Side-chain swaps in a minibinder against a YhbY family protein

The target is a YhbY family RNA-binding protein from an Archaeoglobi archaeon, possibly a single domain of it, with this sequence: MLRLCNTMNAIHSKPHVQIGKAGLSEGVIEEIKRQLEDRKVIKIRFMKSIAKKREVVDDLVREIAIRTGCEVEDIRGRTAVIRKVKKEV

The starting design is a 66-residue minibinder: GNFNEGNLSDEDLRRLERIARDRLRSERALGWIAYYRRLKARRASPRSIRATAAAILRLIARLRAQ

This is the structural model for those sequences.
Amino acid sequence: MLRLCNTMNAIHSKPHVQIGKAGLSEGVIEEIKRQLEDRKVIKIRFMKSIAKKREVVDDLVREIAIRTGCEVEDIRGRTAVIRKVKKEV
Amino acid sequence: GNFNEGNLSDEDLRRLERIARDRLRSERALGWIAYYRRLKARRASPRSIRATAAAILRLIARLRAQ
């Protein structure tokens, strides 16, 4: 399966993780890591309660990328698609 | 060269870093630029690189409009 196909599937799927008022707690970060390990590519949805403006979404996505080590594949609206980093040469 | 939607040259990055540091004083913009450099260094996927470049340009445009 081509890498693009995996990302396009995630973009159009139901969110695998939803983030609300509790924010990016350690528990949420650990759940994201588990989902990345299990699925390789996941969709995150940010509830309006935590992401009232679009720039907040960008900030949250950056923090997730730093704390989980993932790669950001897509940011649109209040959603992001992220993927697990593989070790490659 | 000319700006590409999905690719920021090293010259583009240095310019964006100066803007983010000196004019905007934005740790958020600097953080995104540093992340972009990491993606390029590990030869991350073109889609990841494009998504990150777009986020950088969107953030800088918003900060400049304020």

The site combines a helical face of the target, including R54, E55, D58, D59, R62, A65 and I66, with a largely acidic strand running from E71 to I75. The binder meets it mainly through helices 2 and 3. All structures and binding effects described here are computed, and none has been measured.

Round 1 applies W32Y+S48N to the starting design. W32, on helix 2, rests against target D58 and R62, while S48, on helix 3, hydrogen bonds to target E71, E73 and the V72 backbone. By the model, the variant is less likely to bind. It has no reliable predicted placement, so its contacts are unknown, and neither swap can be singled out.

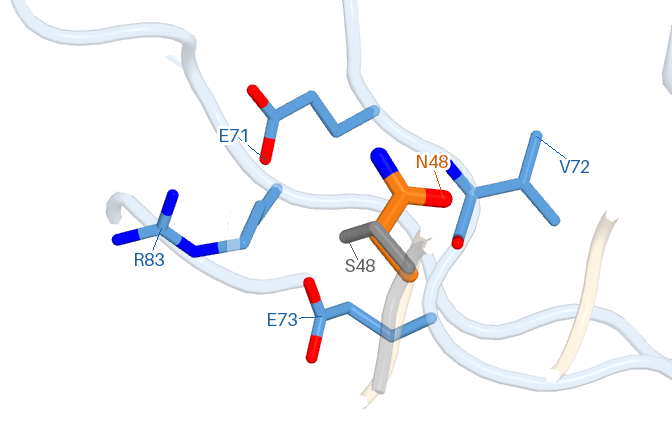
S48N, overlaid on the earlier pose, with the old side chain gray, the new one orange and target E71, V72, E73 and R83 blue. Each close-up shows one of several predicted models, with close polar atoms joined by dashes; the text goes by what most predictions agree on, which may be fewer bonds.

Round 2 makes A51E+R64L on helix 3. A51 grazes target V72, E73 and D74, and R64 has no lasting partner on the target. The model rates the pair less likely to bind, leaving the starting design as the current lead. The complex is uncertain. A glutamate may be repelled by the acidic strand, though R64L could also contribute.

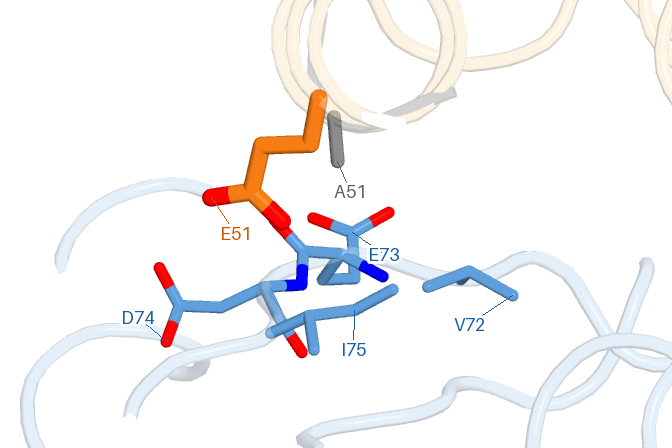
A51E, overlaid on the earlier pose, beside target V72, E73, D74 and I75.

Round 3 tries R47L+A55V on the same helix. R47 lies against target T7 and E73, hydrogen bonds to the E73 backbone and forms a salt bridge with D74, but sits near the like charge of R76. A55 makes no consistent contact. This design is far more likely to bind, by the model, and becomes the current lead. L47 rests on target E73, and V55 reaches D58.

Helix 2 also changes partners. Binder R28 now touches target E55, the G31 backbone hydrogen bonds to target R62, and W32 to D59. Binder Y35 loses target A65 and C70, and binder L39 loses E71. Added nonpolar packing and relief of charge repulsion are plausible reasons, but the credit cannot be divided between the swaps.

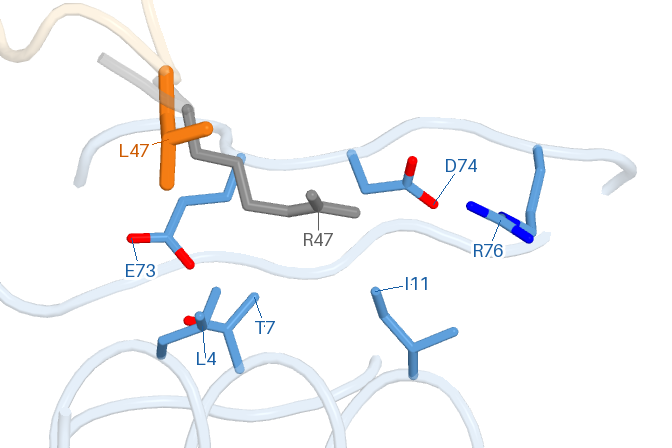
R47L with target T7, E73, D74 and R76.

In round 4 the swaps are S45T+R58K. The loop residue S45 hydrogen bonds to target E71 through both backbone and side chain. R58, on helix 3, forms a salt bridge with target D58 and lies against the similarly charged R54. Predicted binding is about as likely as before, and neither swap is kept. T45 preserves both bonds, as its hydroxyl and backbone allow. K58 stays near R54 without the salt bridge, suggesting that this bridge adds little.

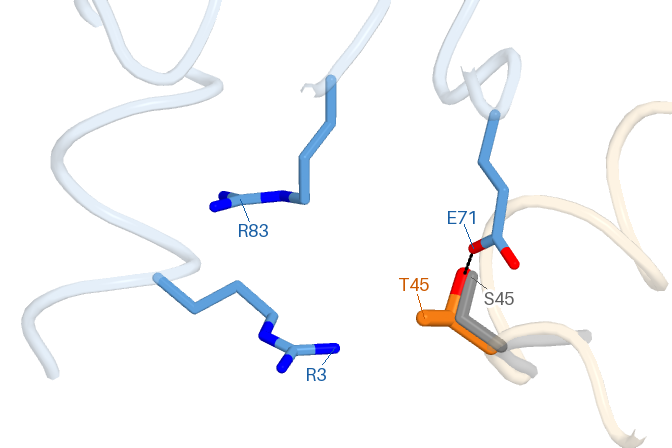
S45T near target R3, E71 and R83.

Round 5 makes R28Y on helix 2, where the arginine touches target E55 and D59 and forms a salt bridge with the latter. The model finds the variant far less likely to bind. Y28 touches both residues and hydrogen bonds to D59 and the E55 backbone, while binder W32 loses its bond to D59. Neutral hydrogen bonds apparently cannot replace a positive charge at this acidic patch.

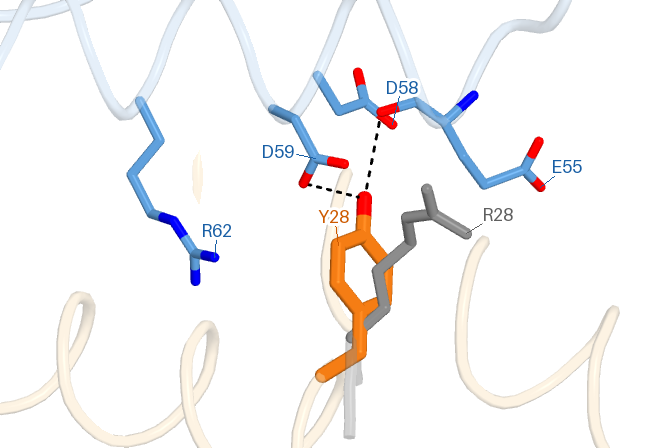
R28Y with target E55, D58, D59 and R62.

Round 6 tests A51F, replacing the alanine that skims target V72, E73 and D74. Binding becomes far less likely in the model. F51 presses against target V72 and I75, and binder R42 gains a hydrogen bond to the target C70 backbone. These added contacts do not explain the drop, though the ring may be too bulky for the space.

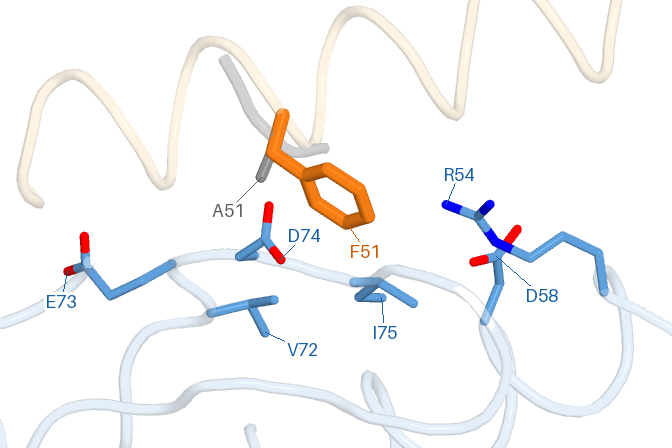
A51F among target R54, D58 and V72 to I75.

Round 7 introduces W32M. In the current lead, the tryptophan lies against target D58 and R62 and hydrogen bonds to D59. The variant is computed to be far less likely to bind and cannot be placed with confidence. Methionine lacks both the broad ring and its NH donor, either of which may matter here.

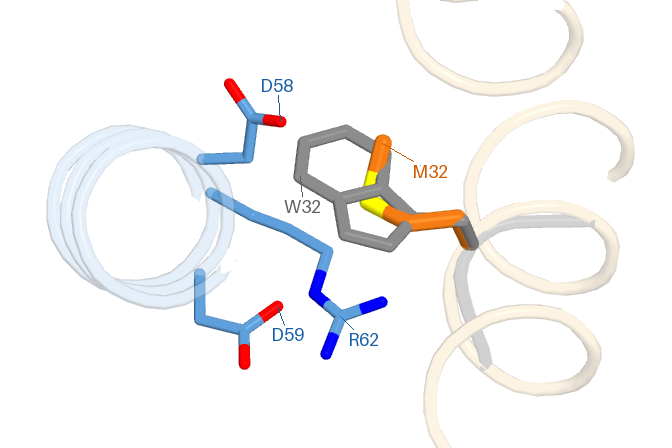
W32M, overlaid on the earlier pose, with target D58, D59 and R62.

Round 8 combines S48L+V55M. S48 touches target E71 and hydrogen bonds to the V72 backbone, and V55 sits against target D58. By the model, the result is far less likely to bind. No dependable arrangement emerges. Both side chains grow and could crowd the interface, but their separate effects are unknown.

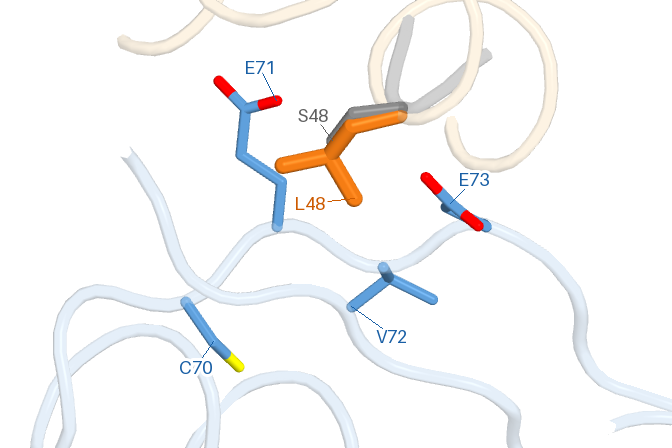
S48L, overlaid on the earlier pose, beside target C70, E71, V72 and E73.

In round 9, Y35F removes the hydroxyl from a helix 2 ring that contacts target R62 and I66. The modelled likelihood of binding is essentially unchanged, and the tyrosine stays. F35 keeps the R62 contact but not the one with I66, so the hydroxyl appears dispensable.

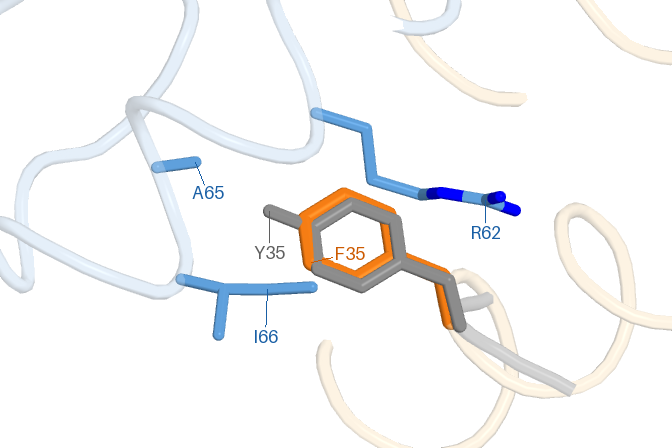
Y35F with target R62, A65 and I66.

Round 10 applies R28Y+R42A on helix 2. R28 touches target E55 and pairs with D59, whereas R42 only brushes target C70 and E71. The model judges this design far less likely to bind. Y28 repeats its round 5 contacts, and A42 has no steady partner. Binder S48 gains a backbone bond with target V72, but G31 and W32 lose their hydrogen bonds to the target. Since R28Y alone causes a large drop, it probably accounts for this one.

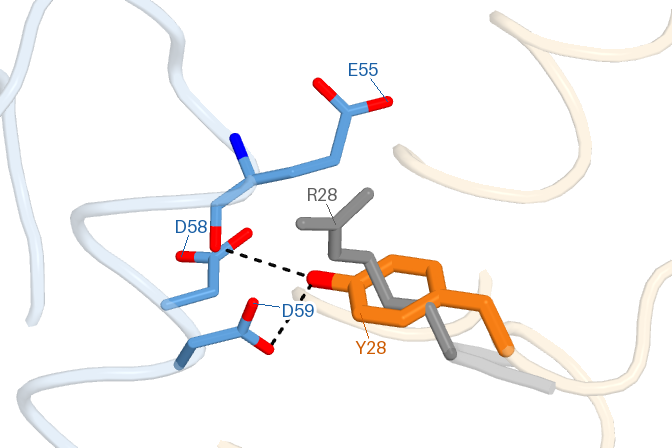
R28Y beside target E55, D58 and D59.

Round 11 reverses a charge with R38E, at a helix 2 position with no regular target contact. The variant is more likely to bind, by the model, and is carried forward as the current lead. E38 has no regular partner either, so contacts do not explain the gain. An altered charge balance within the arginine-rich binder is one possibility.

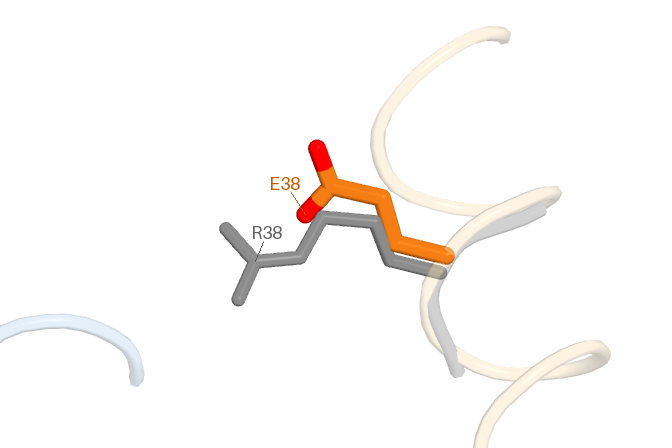
R38E, with no target residue close enough to be drawn.

Round 12 tries A51V, where the alanine now lightly touches target V72 and E73. The model finds binding more likely, and V51 joins the current lead. The valine fits against target E73 and I75, while binder R58 loses its salt bridge with D58. Taken with round 6, this suggests room for a small branched side chain but not an aromatic ring.

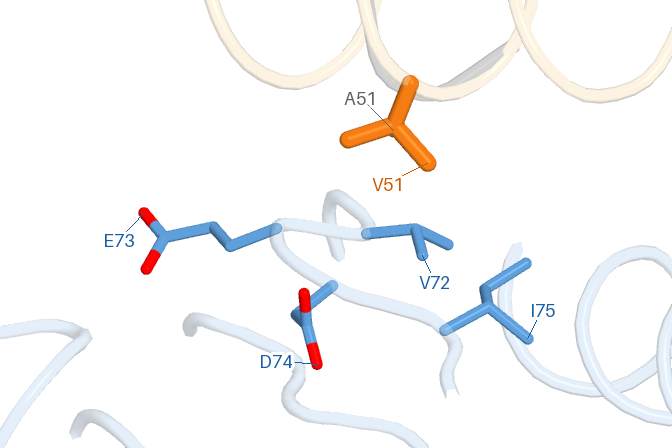
A51V with target V72, E73, D74 and I75.

Round 13 makes L59S on helix 3, where the leucine has only a glancing contact with target E55. This variant is predicted to be less likely to bind. S59 makes no lasting contact, and the salt bridge from binder R58 to target D58 returns. The contacts offer little explanation, but serine may support the helix less well than leucine.

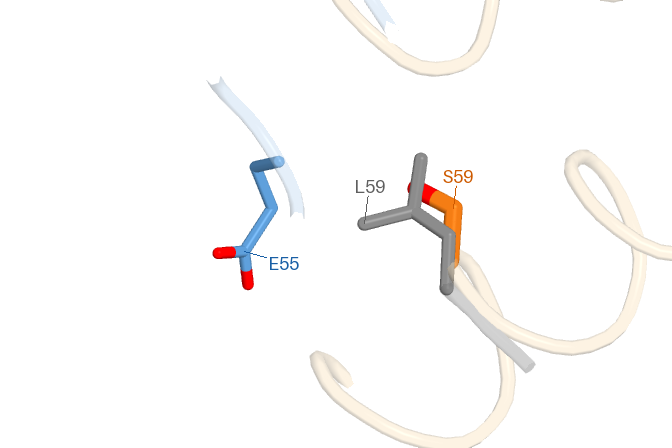
L59S near target E55.

Round 14 tests W32Y+V55A. W32 lies across target D58 and R62 and bonds to D59, and V55 also touches D58. Binding is far less likely, by the model, and the binder's position is unresolved. Both swaps shrink side chains around D58, which may undo the packing there. Neither is isolated, although the result agrees with the cost of replacing W32 in round 7.

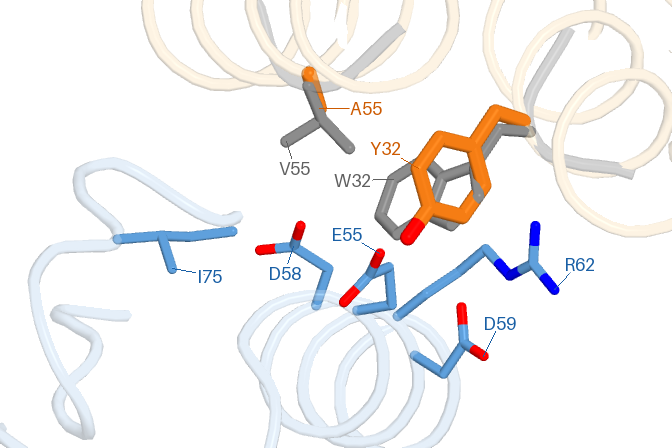
W32Y+V55A, overlaid on the earlier pose, with target E55, D58, D59, R62 and I75.

In round 15, R58M replaces a binder arginine that sits near the positive charge of target R54. The model rates the design about equally likely to bind, and the current lead stands. M58 avoids the like-charge pairing but finds no steady contact. As in round 4, the position seems to contribute little.

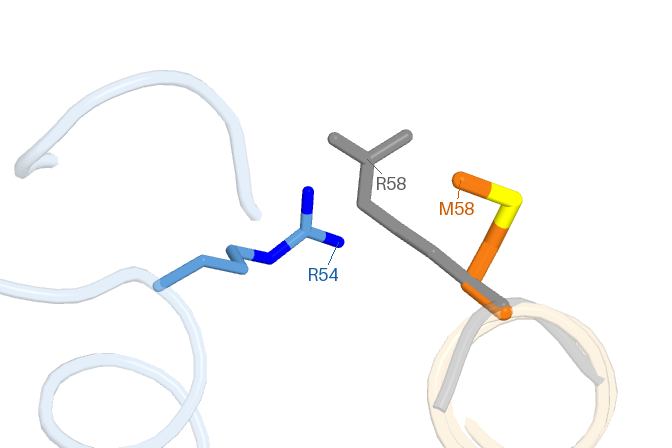
R58M near target R54.

Round 16 makes S48D, where the serine rests against target E71. The variant is far less likely to bind, according to the model. D48 still touches E71 and hydrogen bonds to the target V72 backbone, and binder R58 regains its salt bridge. However, binder S45 loses its backbone bond to E71, and V51 loses contact with E73. A negative charge near these two target glutamates probably disturbs the fit along the strand.

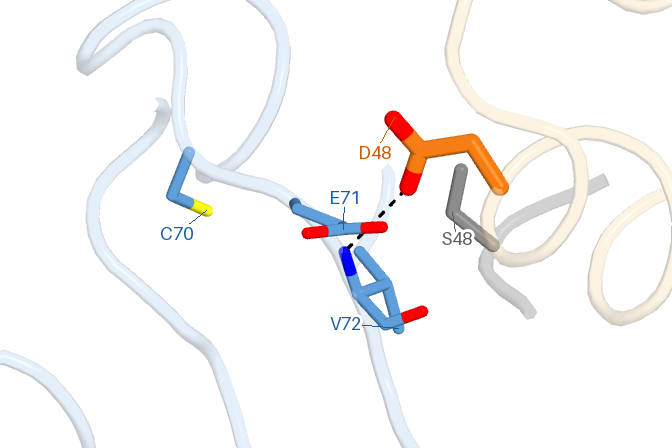
S48D with target C70, E71 and V72.

The best design overall carries R38E+R47L+A51V+A55V. By the model, it is far more likely to bind than the start, and its interface is predicted with confidence. Its sequence is: GNFNEGNLSDEDLRRLERIARDRLRSERALGWIAYYRELKARRASPLSIRVTAAVILRLIARLRAQ

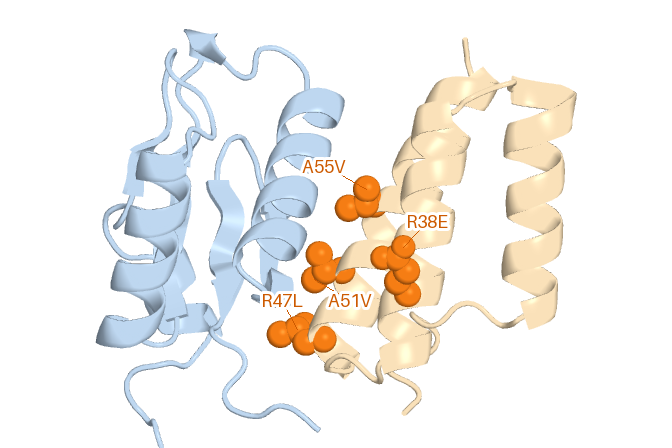
The whole final complex, with the target pale blue, the binder pale orange and the side chains that differ from the start as orange spheres.

On the target's helical face, the predictions favor arginine at binder position 28, paired with D59, and tryptophan at 32, covering target D58 and R62 and bonding to D59. Either tyrosine or phenylalanine serves at 35. The binder's G31 backbone bond to target R62 and the salt bridge from binder R62 to target E55 also form part of the interface, though neither position is varied.

Along helix 3, the predictions favor modest nonpolar side chains: valine at 51 against target E73 and I75, and leucine at 47 together with valine at 55, against E73 and D58 respectively. Beside target E71, they favor a small, neutral serine at 48 and accept serine or threonine at loop position 45. Binder position 58 tolerates lysine or methionine, while glutamate at 38 and leucine at 59 are preferred for reasons the contacts leave open. The changes to avoid, by the model, are trading R28 for a neutral ring, replacing W32, putting a bulky ring at 51, and bringing a negative charge, or possibly a larger side chain, to position 48 beside the acidic strand.